The target was the tRNA-specific 2-thiouridylase MnmA-like central domain-containing protein from Chryseobacterium sp. 6424.

Target sequence: MQMFSMTRKGQIVEIPATSTIYEAGATEGLLTADLLQQAAFPKSYSLFDGFLVGEHEGCEHFALGQRKGIGVGGKKAPLFVIGIDERENRLFVGQGADHPGLKACVFRFALNHAIPSDNFNTATYPLSAQVVSTIQSHLPLAMLHRIGEDLFIVFQNEVPVTILNGSLEVYTDQILHMTIHNSNKRYEN

Starting minibinder sequence: MSEEELVYEIIDWIRPVLVNPGRIDGYREAAREKGQDSNLSLPEIFFNVAQELGMDLEEIAELLEEKIEEMAEEGEYEVAEHLESLLEIVRENL

Here is the predicted structure of the unmutated complex.
């Protein structure tokens, strides 16, 4: 245990599985920019999207999809981390392993978090893509979109949001197109 | 969490609710599951959260007065109206 950092207490907020934040039509055909933004993970949960269930000793101790160590009892099913707000030091949790906050088809990344290959700037979007994760051994085929300063990966099937804890290599035509690094492990916030 | 931080978060949440009012249904559903009043208005939700966090209501009132003027000067009149409704509830409970 590192003794050199101050413990920072923060709120734990439970988001209901029935939350309207998960209602999206982003899985149909070609998607407009608005539909992609609406469907994309990570979701921007707020204090008012759910209810307070407890406190934690620092959000830096948690990762997306984590179950152990949340410390909130009295629930019908285990709680899982579905979101981390480092700025506000707030943890968002969902009840049950099938909570809609734990898996998604659409993921948004900031363009400046990607390390492009030589072909990146000349490509015509959208592109069919194969995605390799440091966290998940096999992922479905995806489409890669670029809209302004955002990148969207749209998988054919839902994948665990835990892929956001690691890096992603994105291949087009079996050639590395870009690498996206884990942006939710920021210690300087 | 400070009172100032809560007031900023309230303002930031009002804006998307103005575009999509159904967003408050998550909070209402959670209240219903716990057997609590689920027919809360938006300012009542904010007040309940402030109470659950143990916020200093006098400080919240002062911050709201300042932010109401600021929002009105910036032309965000609907945001200001919601903050005024919250301020009324806060003042009733001082």
């Amino acid at each position: 245990m590192q003794m050199f950092s101050m413990t920072r207490k923060g709120q734990i907020v439970e988001i209901p599985a029935t939350s309207t934040i998960y209602e999206a039509g982003a899985t149909e055909g070609l998607l407009t920019a608005d539909l992609l933004q609406q469907a994309a993970f990570p979701k921007s949960y707020s204090l008012f999207d759910g209810f307070l269930v407890g406190e934690h000793e620092g959000c830096e101790h948690f990762a997306l999809g984590q179950r152990k160590g949340i410390g909130v009892g009295g629930k019908k099913a285990p709680l899982f981390v579905i979101g981390i707000d480092e700025r506000e030091n707030r943890l968002f949790v969902g009840q049950g392993a099938d909570h809609p906050g734990l898996k998604a088809c659409v993921f948004r990344f900031a363009l400046n978090h990607a390390i492009p290959s030589d072909n990146f700037n000349t490509a015509t979007y959208p592109l069919s893509a194969q995605v390799v994760s440091t966290i998940q051994s096999h992922l479905p085929l995806a489409m890669l979109h670029r809209i302004g300063e955002d990148l969207f990966i749209v998988f054919q099937n839902e994948v665990p949001v835990t892929i956001l804890n690691g890096s992603l290599e994105v291949y087009t035509d079996q050639i590395l197109h870009m690498t996206i690094h884990n942006s939710n492990k920021r210690y300087e916030n | 969490m400070s009172e100032e931080e809560l007031v900023y978060e309230i303002i930031d949440w009002i804006r998307p609710v103005l575009v999509n009012p159904g967003r408050i249904d998550g909070y209402r559903e959670a209240a219903r599951e716990k057997g609590q009043d689920s027919n809360l208005s938006l300012p009542e939700i904010f007040f309940n959260v402030a109470q659950e966090l143990g916020m200093d209501l006098e400080e919240i009132a002062e911050l709201l007065e300042e932010k109401i003027e600021e929002m009105a000067e910036e032309g965000e009149y609907e945001v200001a109206e919601h903050l005024e409704s919250l301020l009324e509830i806060v003042r009733e409970n001082l």

All the structures and binding effects described here were computed, and none was measured.

We began with Val49 to Met, in the binder's third helix, and predicted binding was essentially unchanged. Valine already rested against the target's Leu47 and Phe48. The longer methionine also reached the target's Leu52, as did the binder's Glu52, but the extra contact brought no clear benefit. The starting design remained the reference, our basis for comparison.

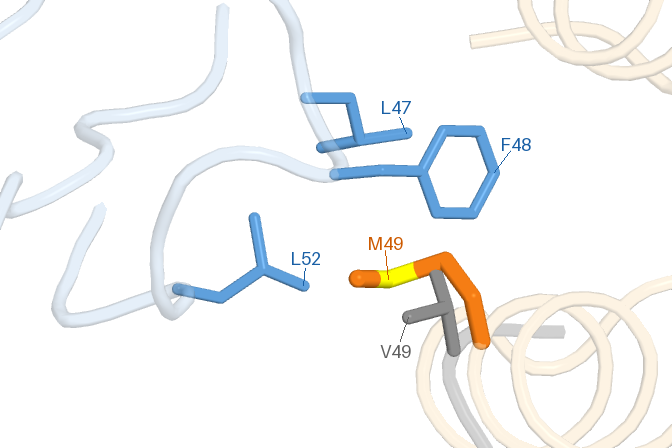
Val49 to Met, with the old side chain in gray, the new one in orange, and the target's Leu47, Phe48 and Leu52 in blue. These views use one predicted model apiece and draw its polar contacts as dashes; the description keeps to bonds found in a majority of the models.

One turn along that helix came Glu52 to Gln, and this mutant was predicted to bind much more tightly. Glutamate had only grazed the target's Leu52, whereas glutamine settled against it, although the binder's Glu9 lost contact with the target's Leu47. The two side chains are similar in size, so the likely explanation was charge: a neutral amide is easier to place against a leucine than a carboxylate, which prefers water. This mutant became the reference.

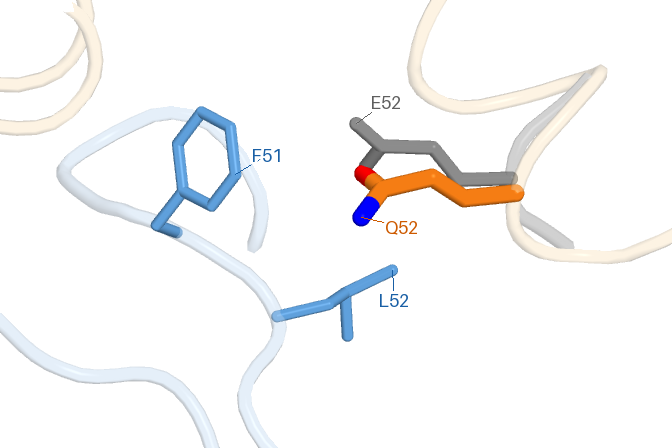
Glu52 to Gln, beside the target's Phe51 and Leu52.

Ser2 to Gln, in the binder's opening loop, made no appreciable difference to predicted binding. Neither residue held a lasting contact with the target. Elsewhere, the binder's Leu53 reached the target's Gln11, to no evident advantage, and we kept serine.

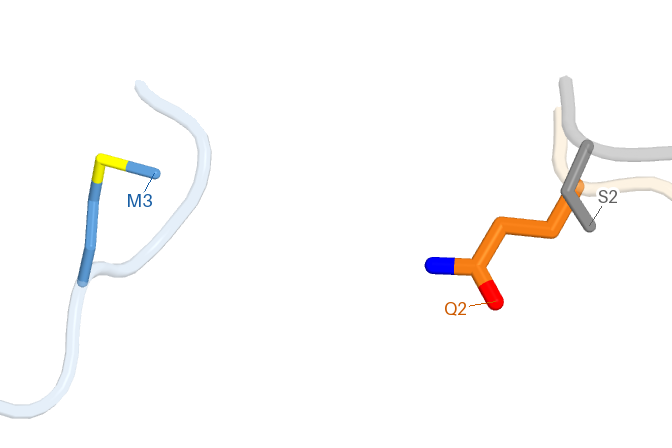
Ser2 to Gln, shown with the target's Met3.

With Trp13 to Arg, in the first helix, the binder was predicted to bind far more weakly. Tryptophan had lain against the target's Phe48 and hydrogen-bonded to its Ser46 and Asp49. You might imagine arginine pairing with that aspartate, but the mutant had no reliable pose from which to read contacts. Presumably a flexible, charged chain could not replace the aromatic ring. Tryptophan stayed.

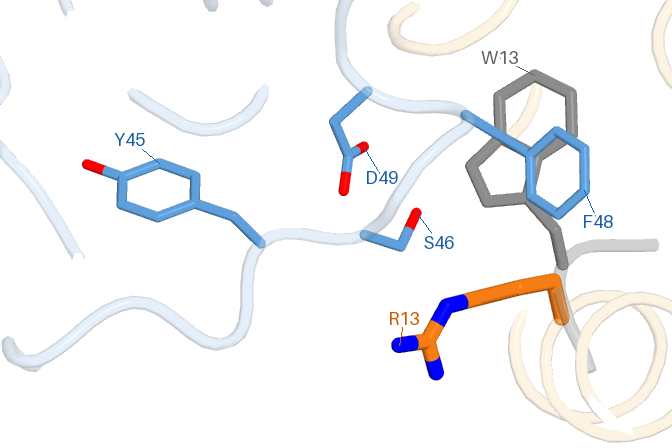
Trp13 to Arg, with the target's Tyr45, Ser46, Phe48 and Asp49.

Back in the third helix, Ile45 to Val weakened predicted binding. Both side chains only brushed the target's Phe48, and the binder even gained contacts, from Glu9 to the target's Phe48 and from Leu53 to its Gln11. The contacts did not explain the decline, and the reference stood.

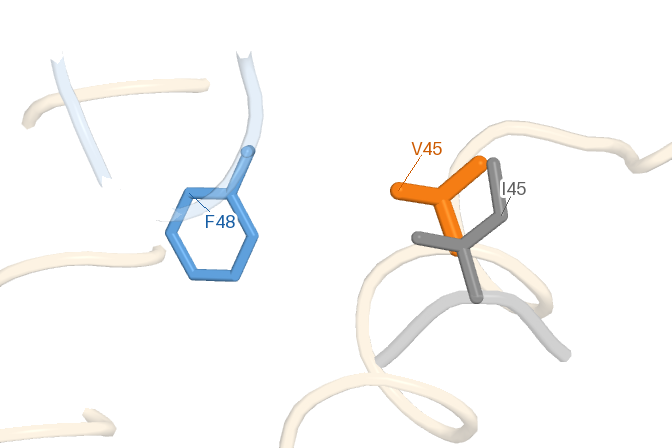
Ile45 to Val, near the target's Phe48.

The Glu3 to Phe mutant, altered at the start of the first helix, was also predicted to bind more weakly. Neither side chain engaged the target consistently, so the interface offered no explanation. We retained glutamate.

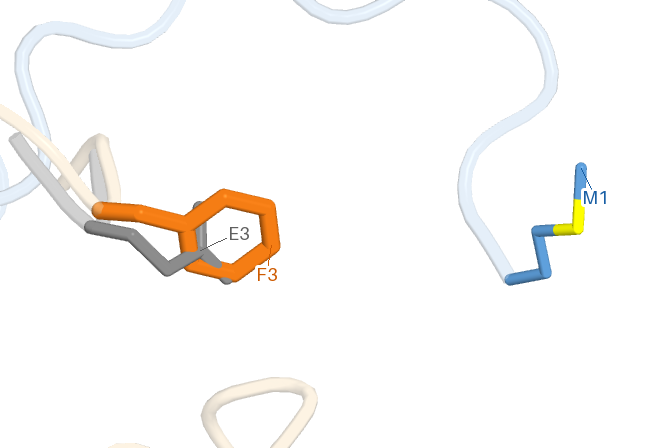
Glu3 to Phe, shown with the target's Met1.

Returning to binder position 45, we had Ile45 to Phe, for which the prediction was weaker binding. The ring made fuller contact with the target's Phe48, and the binder's Leu53 reached the target's Gln11. However, the binder's Tyr27 and Gln36 both came away from the target's Phe51. With smaller and larger residues both faring worse, isoleucine may have been the size that best supported the surrounding packing, and it stayed.

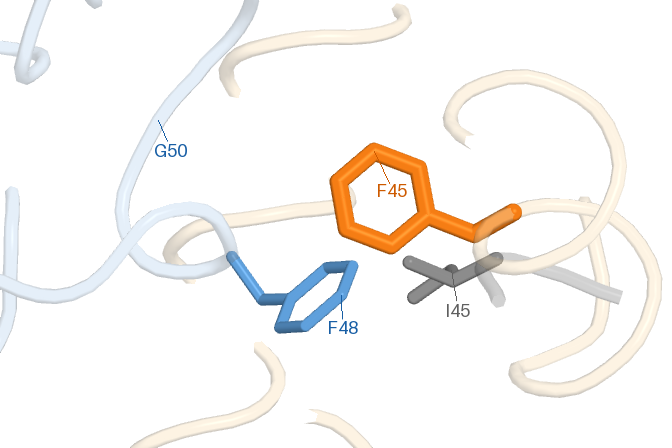
Ile45 to Phe, beside the target's Phe48 and Gly50.

In the second helix, Ala31 to Glu gave a mutant predicted to bind much more weakly. Alanine had sat lightly against the target's Phe51. Glutamate found no stable partner, and the binder's Gln36 lost that ring too. The binder's Glu9 gained contact with the target's Phe48, and its Glu33 left the like-charged target Glu14, but neither change compensated. Probably the space beside Phe51 tolerated extra bulk or charge poorly. We kept alanine.

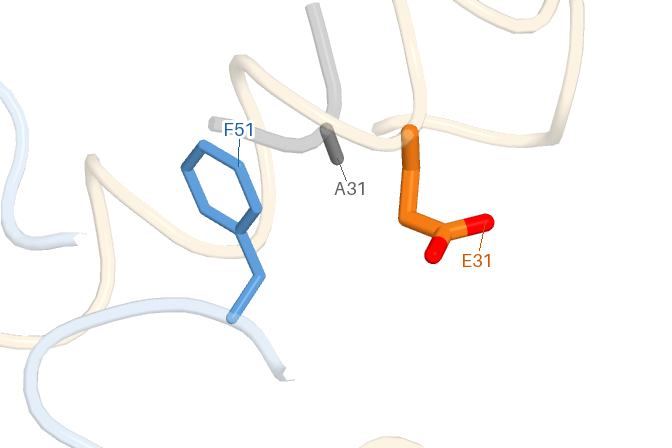
Ala31 to Glu, next to the target's Phe51.

Arg23 to Gln, earlier in the same helix, was predicted to bind more weakly. Arginine had formed a salt bridge with the target's Asp49 and a hydrogen bond to the backbone of its Ser44. Glutamine, shorter and neutral, merely skimmed Asp49. Losing those polar links was the likely cost, even though the binder's Glu33 again moved away from the target's Glu14. Arginine stayed.

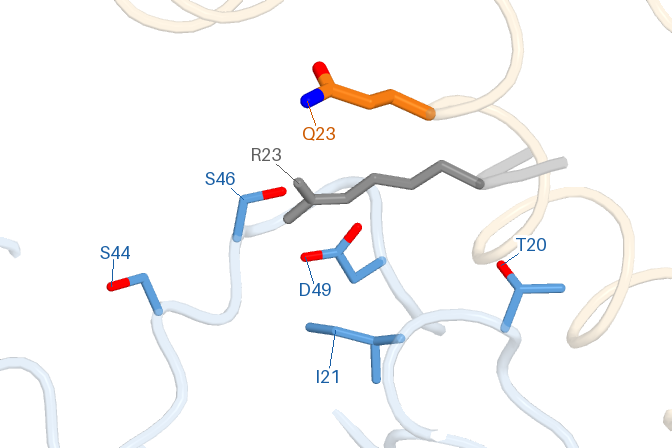
Arg23 to Gln, with the target's Thr20, Ile21, Ser44, Ser46 and Asp49.

For Leu6 to Ile, in the first helix, the prediction was again weaker binding. Leucine had nestled against the target's Phe48, while isoleucine made only glancing contact with that ring and the neighboring Leu47. The two are isomers, but isoleucine branches closer to the backbone, which plausibly spoiled the fit. The reference was unchanged.

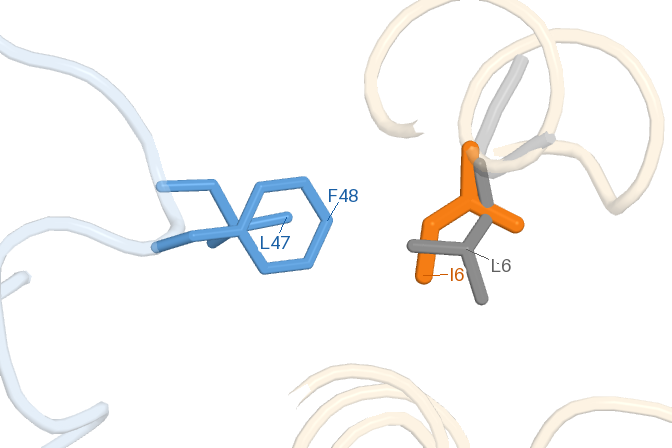
Leu6 to Ile, near the target's Leu47 and Phe48.

Then came Ala30 to Val, in the second helix, and the mutant was predicted to bind more tightly. Alanine had contacted the target's Phe51, and valine extended that contact to its Glu14 and Pro16. The binder's Tyr27 also reached the target's Gly50, and its Leu53 the target's Gln11, although its Leu6 slipped off the target's Phe48. A little more nonpolar bulk seemed to fill the available space. This became the reference, now carrying Val30 and Gln52.

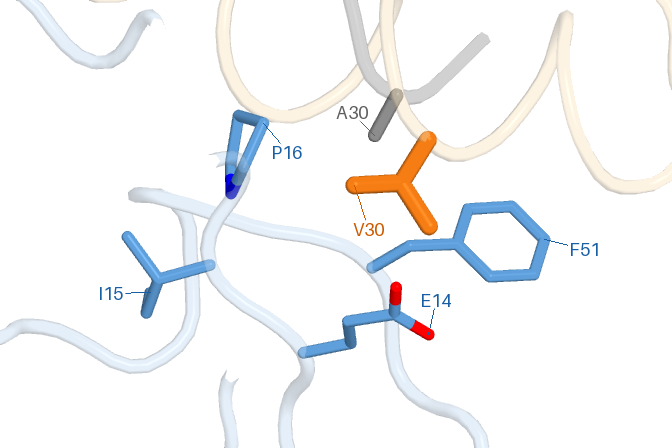
Ala30 to Val, with the target's Glu14, Ile15, Pro16 and Phe51.

Gln36 to Phe, in the loop after the second helix, was predicted to bind far more weakly. Glutamine had leaned on the target's Phe51, so pairing two aromatic rings might sound attractive. The mutant, however, could not be placed on the target with confidence. Perhaps the rigid ring crowded the site or disturbed the loop, but there were no dependable contacts to tell us. We kept glutamine.

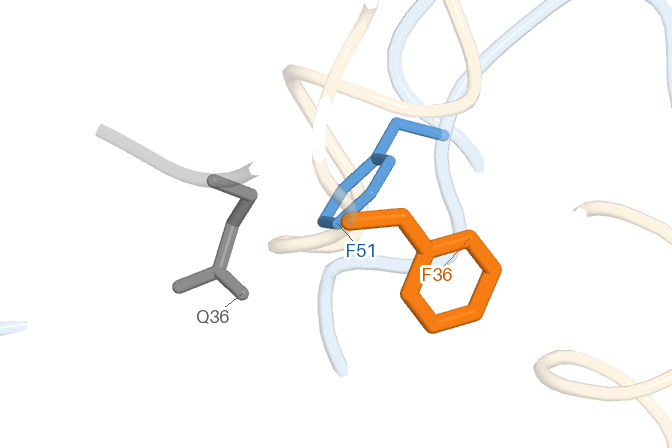
Gln36 to Phe, with the mutant laid onto the reference's pose beside the target's Phe51.

At binder position 13 again, Trp13 to Phe produced a mutant predicted to bind more tightly. Phenylalanine gave up tryptophan's hydrogen bond to the target's Asp49, but fitted against its Ser46, Phe48 and Asp49, and the binder's Leu6 regained the target's Phe48. Taken with the arginine result, this suggested that a well-fitting aromatic ring mattered more here than hydrogen bonding. Phe13 joined Val30 and Gln52 in the new reference.

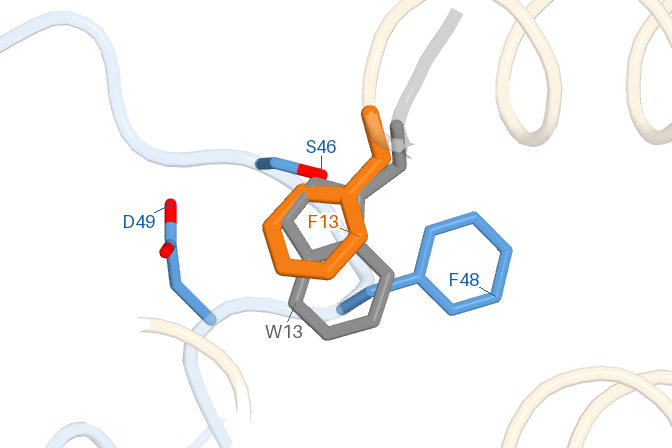
Trp13 to Phe, with the target's Ser46, Phe48 and Asp49.

The substitution Arg23 to Pro sharply weakened predicted binding. In this reference, arginine had a backbone hydrogen bond with the target's Thr20 as well as the salt bridge to Asp49. Proline lost both and only grazed the target's Thr20, Phe48 and Asp49, while the binder's Phe13 left the target's Ser46. Like glutamine, proline has no charge. It also lacks a backbone NH and restricts helix geometry, which may explain the heavier penalty. Arginine was retained.

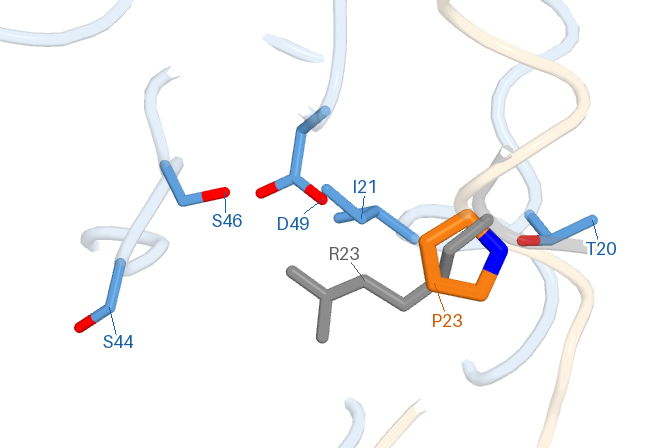
Arg23 to Pro, with the target's Thr20, Ile21, Ser44, Ser46 and Asp49.

Ile10 to Val, in the first helix, was predicted to bind about as tightly as the reference. Both residues rested on the target's Phe48, so isoleucine's extra carbon appeared dispensable. With nothing gained, isoleucine stayed.

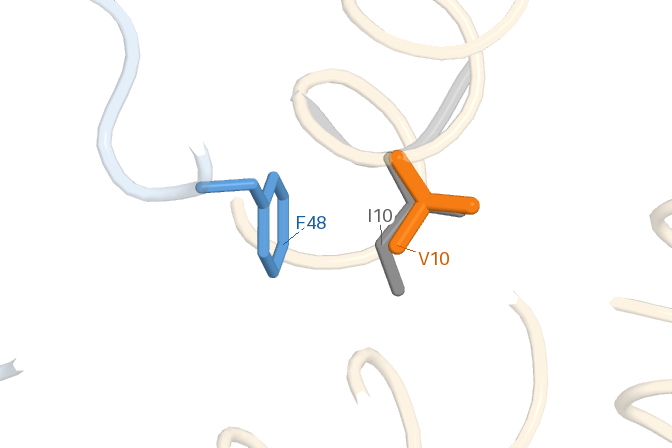
Ile10 to Val, beside the target's Phe48.

With Val30 to Gln, the binder was predicted to bind more weakly. Valine had fitted against the target's Glu14, Pro16 and Phe51. Glutamine hydrogen-bonded to the backbone of Glu14 and Phe51 and lay against Pro16, Gly50 and Phe51. Meanwhile, the binder's Tyr27 lost the target's Gly50, its Glu29 lost the target's Pro16, and its Glu33 left the target's Glu14. The new hydrogen bonds probably did not repay the cost of burying a longer, polar chain and shifting its neighbors. We kept valine.

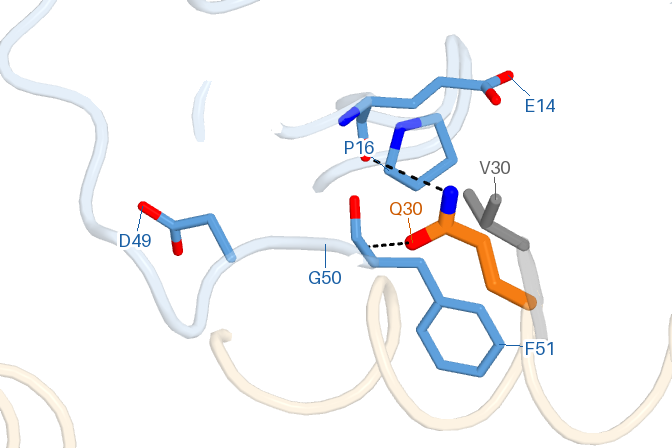
Val30 to Gln, with the target's Glu14, Pro16, Asp49, Gly50 and Phe51.

The best design overall therefore carried Glu52 to Gln, Ala30 to Val and Trp13 to Phe. It had a confidently modelled interface and was predicted to bind much more tightly than the starting design.

Final sequence: MSEEELVYEIIDFIRPVLVNPGRIDGYREVAREKGQDSNLSLPEIFFNVAQQLGMDLEEIAELLEEKIEEMAEEGEYEVAEHLESLLEIVRENL

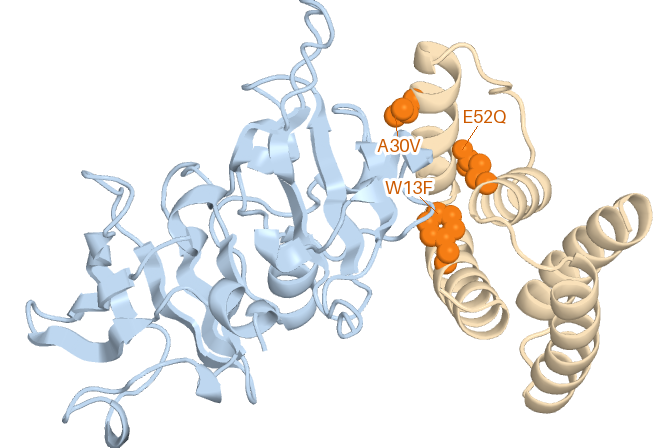
The whole final complex, with the target in pale blue, the binder in pale orange, and the side chains that differ from the start as orange spheres.

So what did this target want from a binder? The predictions favored close, mostly nonpolar packing along its stretch from Leu47 to Leu52. Around the target's Phe48, that meant phenylalanine at binder position 13, leucine at 6, isoleucine or valine at 10, isoleucine at 45, and valine or methionine at 49, alongside the untested Phe46. Around the target's Phe51, it meant a compact valine at binder position 30, a small alanine at 31 and glutamine at 36, with Tyr27 also in contact. Against the target's Leu52, neutral glutamine at binder position 52 was strongly preferred to glutamate.

Among the polar contacts, the predictions favored arginine at binder position 23, paired with the target's Asp49. Salt bridges from the binder's Glu9 to the target's Arg90, and from its Lys34 to the target's Glu14, were present but never tested by substitution.

The predictions disfavored charge at binder positions 13, 31 and 52, phenylalanine at 3, 36 and 45, a long polar chain at 30, and glutamine or especially proline at 23. Extra contacts or hydrogen bonds alone did not ensure tighter predicted binding, and the favored side chains appeared to be those whose size, shape and charge suited the place they occupied.